The target was a MarR-type helix-turn-helix protein from the Streptomycetaceae, part of a family of bacterial transcription regulators. Its binding site spanned several helices and a loop, mixing greasy side chains with charged ones.

Target sequence: MATPDHPPAAPAAPAESPRAEERIAADLAAVVSLLMRRMRAASSQGALTPSQRAVVGRLYTEGPTTTAALARAELVRPQSMRMILSALEEQALVERAPHPTDGRQVVFSVTEWGRQAIASVRQAKQSWLLDAIDTRLDAAERRTLAEATELLKRLVQE

Starting 64-residue minibinder: MSEAERLFERFLERNEKEVSPEHRRDFRIFWRHIFEFAKRKMKGKSAEEIMKAFIRAKNLADLA

Computed backbone of the complex, before any changes:
């Protein structure tokens, strides 16, 4: 019998099993965490600074942008953004072009090489998982996994 | 084994020491994929040029 000293919230008795949905949620969270850790461990040798990664990622996602707009978006001074862009340009990851309506401004974008390299990195992050699927699952299990993936998409939909 | 392959294997050997033993296979699979990308893009080029392309792509490894 629960004591009156500080009435407990009335939890389920220790002998009761957790609801199936609670077990599924806990197991799913743990497995997703493990998967993410494995993918991050495989790719830990990148050399871009955090600022360089943010700028390349923004240009890749949002398209060509001026130095001033990038500096505002990344909350840094224009001088700092010019240095970041120069470093990325030296690596052939971004390129500049004249602004379409203001010839004193330049617009930066990701190079064709950069786009293809980013796509390859994203594919490489999956390479471990593809190998695991190929070697550890049969055709029926792969179909089950594909169906489960569709359910996961529904769970994260806003 | 080609000269580019030898250079890549040295990269793996040098860098996998910082990877826990349980993750080394995944590490090698990931970097092999990036190296094969560099070889495709630099088909017919020298081992030095292939490795430059590999290093350039490697710098993107943390990009999500």
């Amino acid at each position: 019998m629960a004591t009156p000293d500080h009435p407990p919230a009335a939890p389920a008795a220790p002998a009761e099993s957790p609801r199936a949905e609670e077990r599924i949620a806990a197991d799913l969270a743990a497995v997703v965490s493990l998967l993410m850790r494995r993918m991050r461990a495989a790719s830990s040798q990148g050399a871009l600074t955090p600022s360089q990664r943010a700028v390349v990622g923004r240009l890749y996602t949002e398209g060509p942008t001026t130095t001033a707009a990038l500096a505002r978006a990344e909350l840094v001074r224009p001088q700092s953004m010019r240095m970041i862009l120069s470093a990325l340009e030296e690596q052939a990851l971004v390129e500049r072009a004249p602004h379409p309506t203001d010839g004193r401004q330049v617009v930066f974008s990701v190079t064709e090489w950069g786009r293809q390299a980013i796509a390859s990195v994203r594919q490489a992050k999956q390479s471990w998982l593809l190998d695991a699927i190929d070697t550890r699952l049969d055709a029926a299990e792969r179909r089950t996994l594909a169906e489960a993936t569709e359910l996961l998409k529904r769970l994260v939909q806003e | 084994m080609s000269e580019a392959e030898r250079l890549f294997e040295r990269f793996l050997e040098r860098n996998e020491k910082e990877v826990s033993p349980e993750h080394r296979r995944d590490f090698r699979i990931f970097w092999r994929h990036i190296f094969e990308f560099a070889k495709r893009k630099m088909k017919g080029k020298s081992a030095e040029e292939i490795m430059k392309a590999f290093i350039r792509a490697k710098n993107l490894a943390d990009l999500a």

Every structure and binding effect described here was computed, not measured. The binder met the target through its second and third helices, and each round applied swaps to the parent sequence, the best design up to that point.

In round 1, H23Q with D26F appeared to impair predicted binding. Binder His23 had only grazed target Arg38 and Ala41, while Asp26 had formed a salt bridge with that arginine and rested against target Trp128. The variant could not be placed reliably, so its new contacts were unknown.

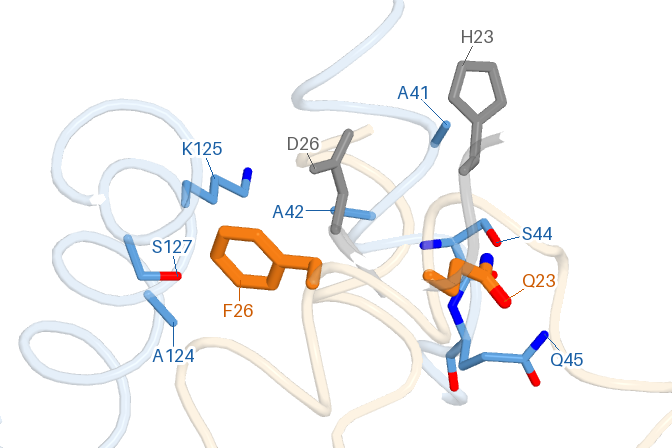
D26F and H23Q overlaid on the parent near target Ala41, Ala124 and Lys125, with old side chains gray, new ones orange and target residues blue. Dashes in these pictures mark polar contacts in a single prediction; the text goes by what most predictions agree on, which may be fewer bonds.

Under D26F alone, in round 2, predicted affinity went down, again without a dependable structure. Phenylalanine cannot pair with the charge on target Arg38, so losing the salt bridge was a plausible cause.

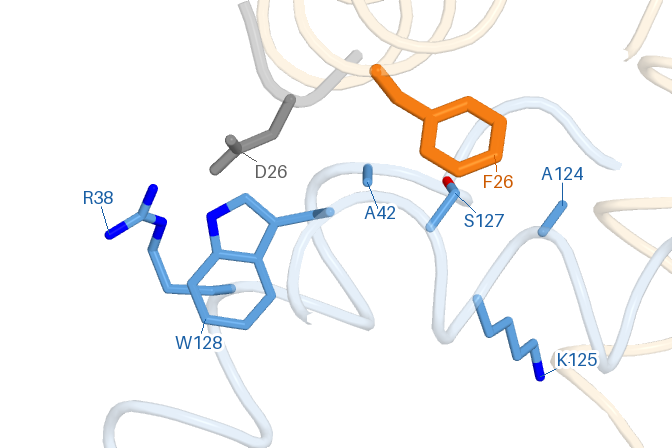
D26F overlaid on the parent beside target Arg38 and Trp128.

Round 3's I29Y variant probably bound worse, by prediction. Binder Ile29 had leaned on target Ser127 and Asp131. Tyrosine is larger and adds a hydroxyl, but with no settled pose, the contacts offered no explanation.

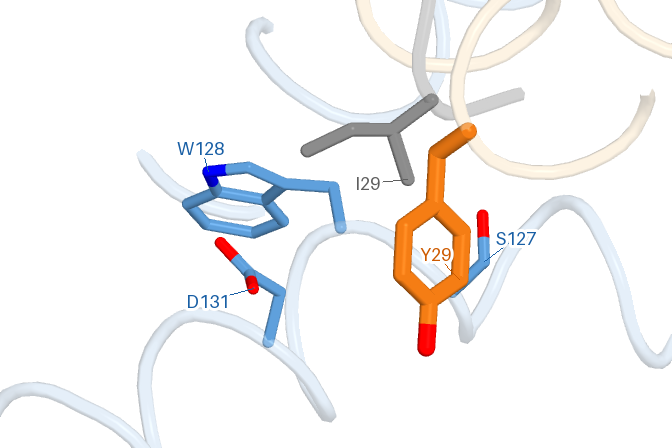
I29Y overlaid on the parent beside target Ser127, Trp128 and Asp131.

Round 4 combined H23Q, I29Y and N59L, which appeared to weaken modelled binding. Binder Asn59 had touched target Ala47 and shared a backbone hydrogen bond with it. Leucine could in principle keep that bond, but its position was uncertain and its effect inseparable from the others.

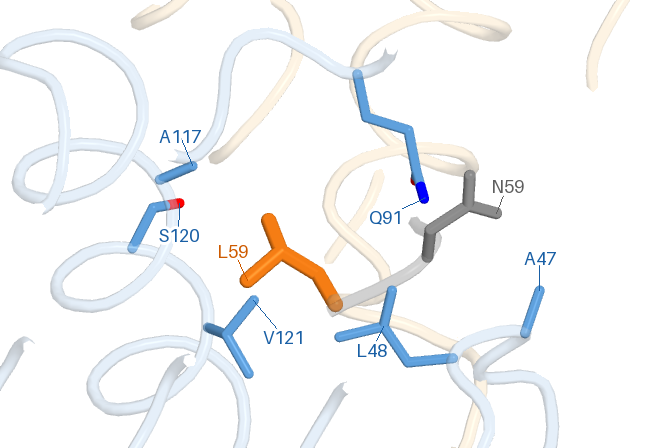
N59L overlaid on the parent near target Ala47, Leu48 and Gln91.

With H23Q, F37M and A64V in round 5, computed affinity fell. Binder Phe37 had covered target Trp113, Gln116, Ala117 and Ser120, and the backbone of binder Ala64 had hydrogen-bonded to target Arg122. Flexible methionine may have replaced the flat ring poorly, though no clear pose emerged to check.

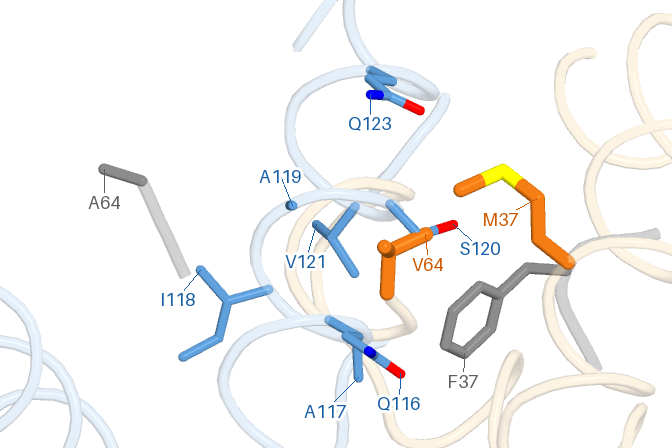
F37M and A64V overlaid on the parent near target Gln116, Ala117 and Ser120.

The round 6 variant, carrying H23Q, R25K and I29Y, was expected to bind worse. Binder Arg25 had formed a salt bridge with target Asp131. Lysine kept the positive charge, but the complex was too uncertain to show whether the pairing survived.

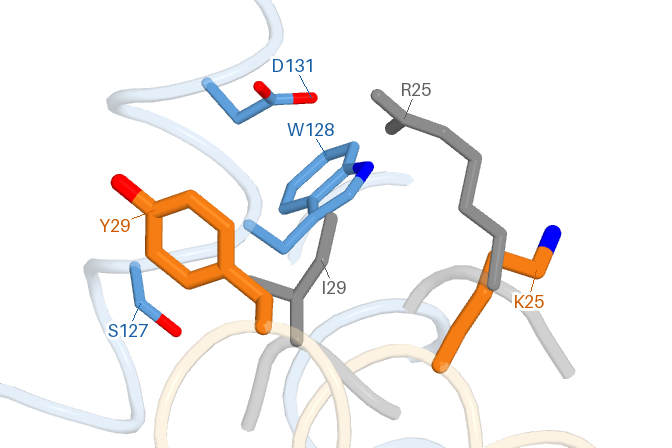
I29Y and R25K overlaid on the parent near target Ser127, Trp128 and Asp131.

In round 7, H23W, F30I and K58H appeared to impair predicted binding. Binder Phe30 had nestled among target Ala42, Ser43, Ala124 and Lys125, while Lys58 had hydrogen-bonded to the backbone of target Gln45. Both replacements had less reach, a possible problem, though their placement was unresolved.

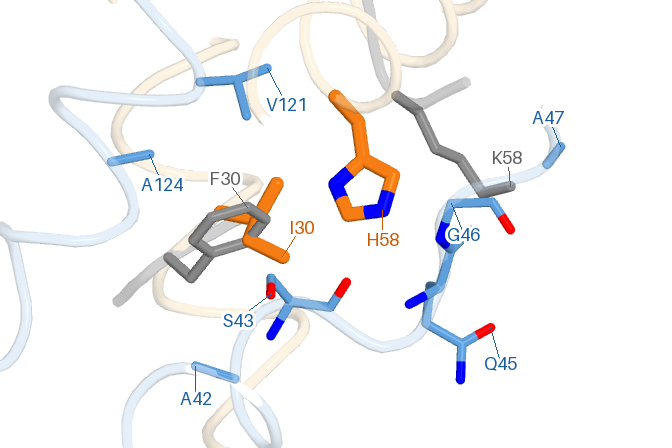
F30I and K58H overlaid on the parent near target Ala42, Gln45 and Ala124.

Under D26F plus I29Y, in round 8, modelled affinity went down. Each had already lost alone, and putting both rings near target Trp128 still produced no convincing complex.

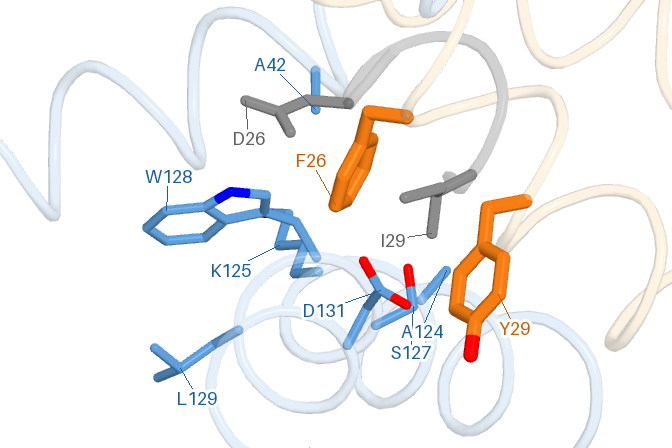
D26F and I29Y overlaid on the parent near target Trp128 and Asp131.

Round 9's F37Q, R56N and D62Y variant probably bound worse, by calculation, and had no reliable pose. Binder Phe37 and Arg56 had both pressed against target Trp113, and Asp62 had paired with target Arg53. The swaps removed a ring, a long side chain and a salt bridge at once, so the cause stayed open.

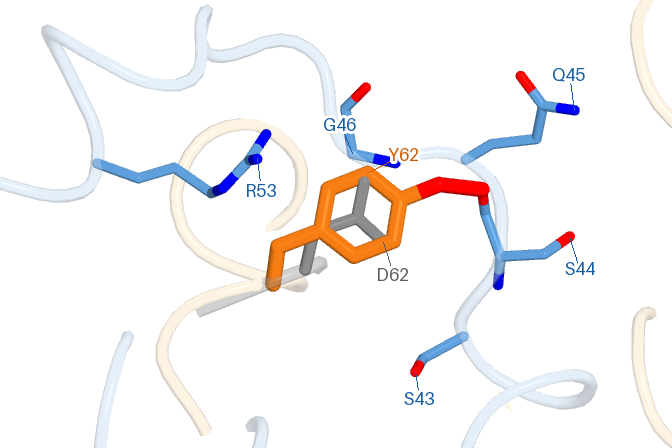
D62Y near target Ser43, Gly46 and Arg53.

A57L, in round 10, appeared to reduce predicted binding. Binder Ala57 had sat against target Trp113. The variant found no firm placement, and I infer that leucine was too bulky there.

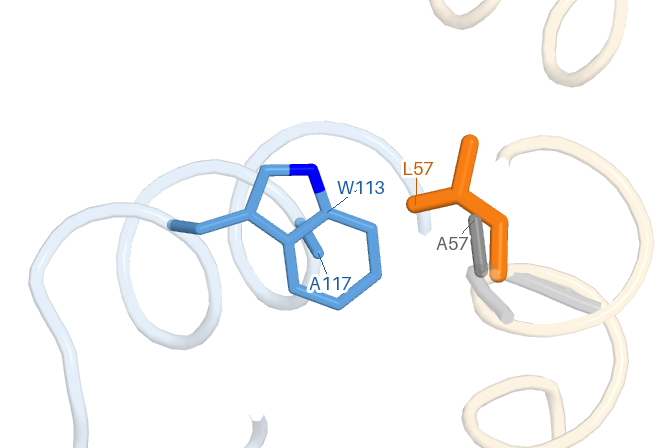
A57L beside target Trp113 and Ala117.

Under W31A, L60V and A64V, in round 11, predicted affinity went up. Binder Trp31 had touched target Gln45 and hydrogen-bonded to the backbone of target Ala42, whereas alanine made no lasting contact. Binder Leu60 had touched target Leu93 and Ala117; the shorter valine met Leu48, Leu93, Ile118 and Val121, a thoroughly hydrophobic pocket. Binder Val64 lay against target Arg122, its backbone now bonding to target Lys125.

Trimming side chains may have let the binder settle more snugly, though no swap was tested alone. All three entered the parent sequence.

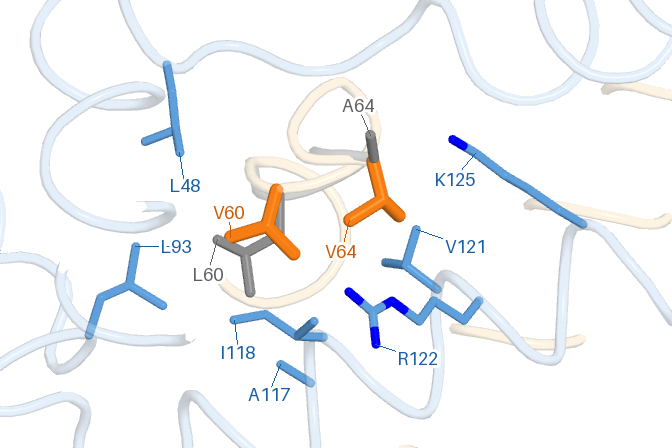
L60V and A64V among target Leu48, Leu93, Ile118, Val121, Arg122 and Lys125.

The A53I and D62E variant of round 12 probably bound far worse, by prediction. Binder Ala53 had just brushed target Trp113, and Asp62 had rested on target Gly46 and Arg53. Both swaps added bulk without changing charge, which suggested crowding, but no trustworthy structure confirmed it.

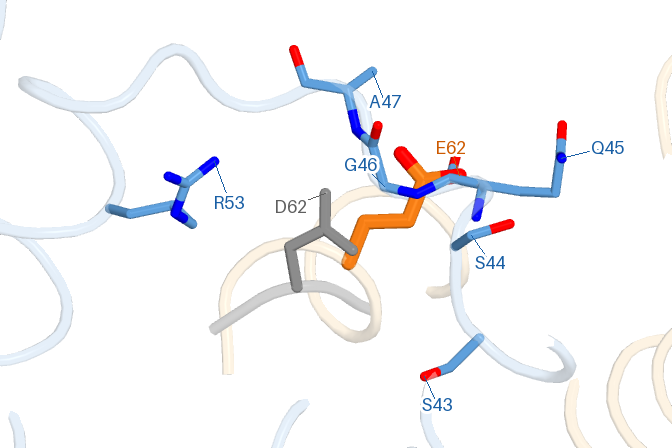
D62E overlaid on the parent near target Gly46 and Arg53.

In round 13, L63Y appeared to impair modelled binding severely. Binder Leu63 had fitted against target Arg53, Val56 and Ile118. Tyrosine left the pose uncertain, perhaps because its long, rigid ring could not fit a space that suited leucine.

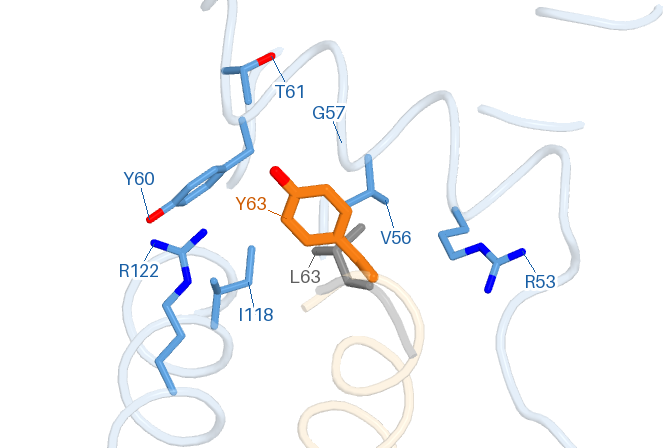
L63Y among target Arg53, Val56 and Ile118.

Round 14 returned to I29Y, and predicted affinity rose sharply. In this parent sequence, binder Ile29 had no persistent contact. Tyrosine lay against target Trp128 and hydrogen-bonded to target Asp131 and the backbones of Ser127 and Trp128, a natural job for a ring with a polar tip. Binder Phe30 also gained target Met39 and Trp128 while leaving Val121.

The same swap had lost in round 3, so its value depended on the round 11 changes, perhaps through a shift in how the binder sat. Tyr29 was carried forward.

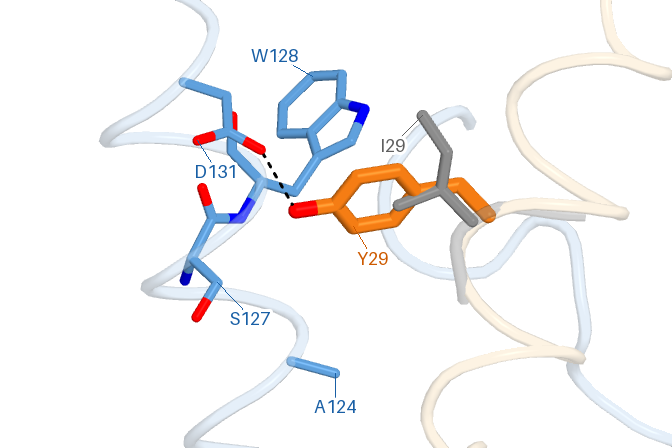
I29Y beside target Ser127, Trp128 and Asp131.

Round 15's N59L and A61V variant probably bound better, by calculation. Binder Asn59 had touched target Ala47 and hydrogen-bonded to Gln91; leucine gave up that bond but packed against both, plus target Leu48. Binder Ala61 had touched target Val121, whereas valine met Arg40, Ala42 and Ser43 and bonded through its backbone to Lys125.

Binder Asp62 traded its salt bridge with target Arg53 for hydrogen bonds to Arg40 and Ser43. Broader packing along the target's loop may have outweighed the lost polar contacts. Both swaps joined the parent sequence, their separate contributions unknown.

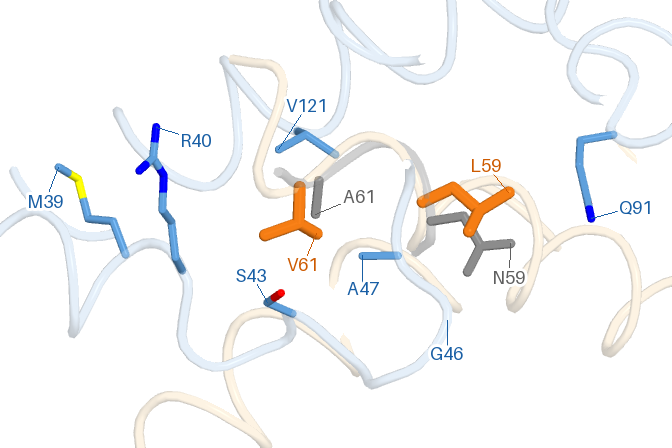
A61V and N59L near target Arg40, Ser43, Ala47 and Gln91.

In round 16, F27L, A57V and L63P appeared to damage predicted binding badly, leaving no credible pose. Binder Phe27 had covered target Ala41 and Ala42, while Ala57 and Leu63 had kept their earlier partners. Proline disrupts helices and valine might have crowded target Trp113, but any of the three could have been responsible.

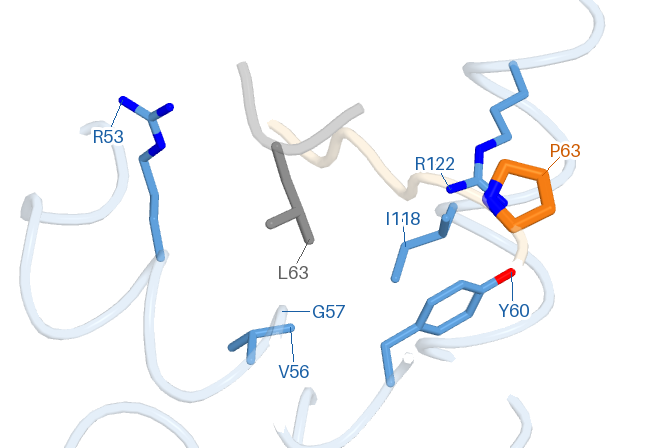
L63P overlaid on the parent near target Arg53, Val56 and Ile118.

Under R25K, F37M and V60L, in round 17, computed affinity dropped steeply. Neither arginine nor lysine at binder position 25 held a contact. Binder Met37 kept the ring's other partners but lost target Gln116, and Leu60 gained target Leu93 while losing Val121. Binder Arg56 also let go of target Trp113 and the backbone of Glu90. The longer leucine may have nudged the third helix out of place, though it was not isolated.

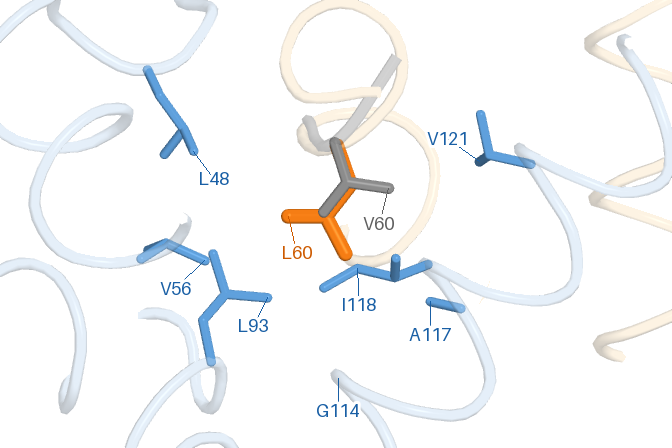
V60L among target Leu93, Ala117, Ile118 and Val121.

The H23Q, H33D and V60L variant of round 18 probably bound far worse, by prediction, and could not be placed with confidence. Binder His23 had been peripheral, and His33 had rested on target Ala124. Aspartate would put a charge against that nonpolar surface, while leucine again enlarged the residue facing target Ala117, Ile118 and Val121. Either might have hurt.

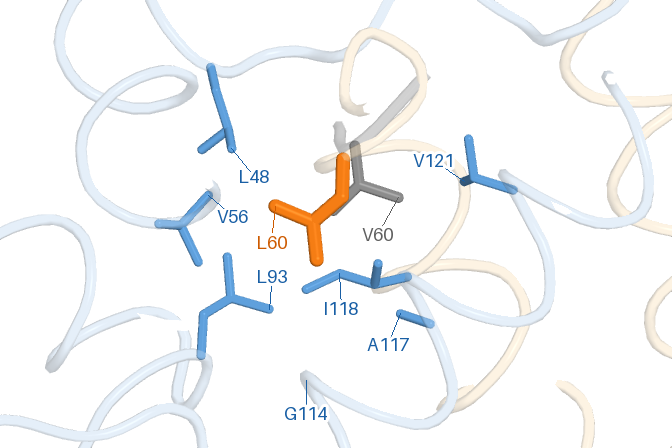
V60L near target Ala117, Ile118 and Val121.

The best design came from round 15 and carried I29Y, W31A, N59L, L60V, A61V and A64V. It was predicted to bind far better than the start, with a confidently modelled interface.

Final sequence: MSEAERLFERFLERNEKEVSPEHRRDFRYFARHIFEFAKRKMKGKSAEEIMKAFIRAKLVVDLV

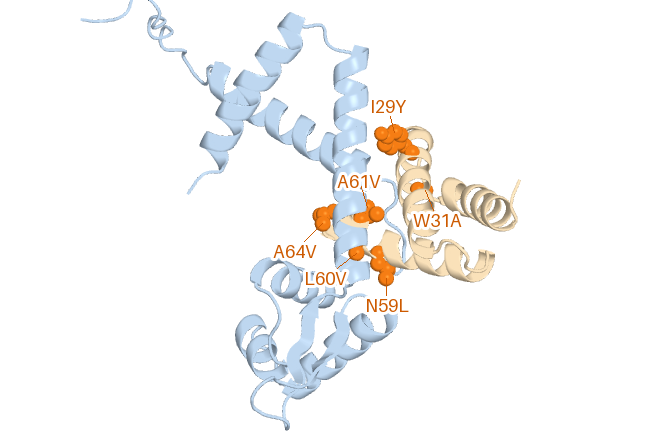
The final complex, with the target pale blue, the binder pale orange and side chains that differ from the start as orange spheres.

On the binder's second helix, the predictions favored an acid at 26 for target Arg38, and aromatic rings at 30 and 37 against the surfaces around target Trp128 and Trp113. Tyrosine at 29 reached target Trp128 and Asp131, but helped only once Ala31, Val60 and Val64 were present.

At the binder's tail, they favored compact hydrophobic side chains: alanine at 57 against target Trp113, leucine at 59 and valine at 61 along the target's loop, and Val60, Leu63 and Val64 around target Ile118. The clearest things to avoid were phenylalanine at 26, leucine at 57 and tyrosine at 63, each predicted to weaken binding alone. Replacing Phe37, restoring Leu60 or putting proline at 63 also looked unfavorable, though those swaps were tested only alongside others.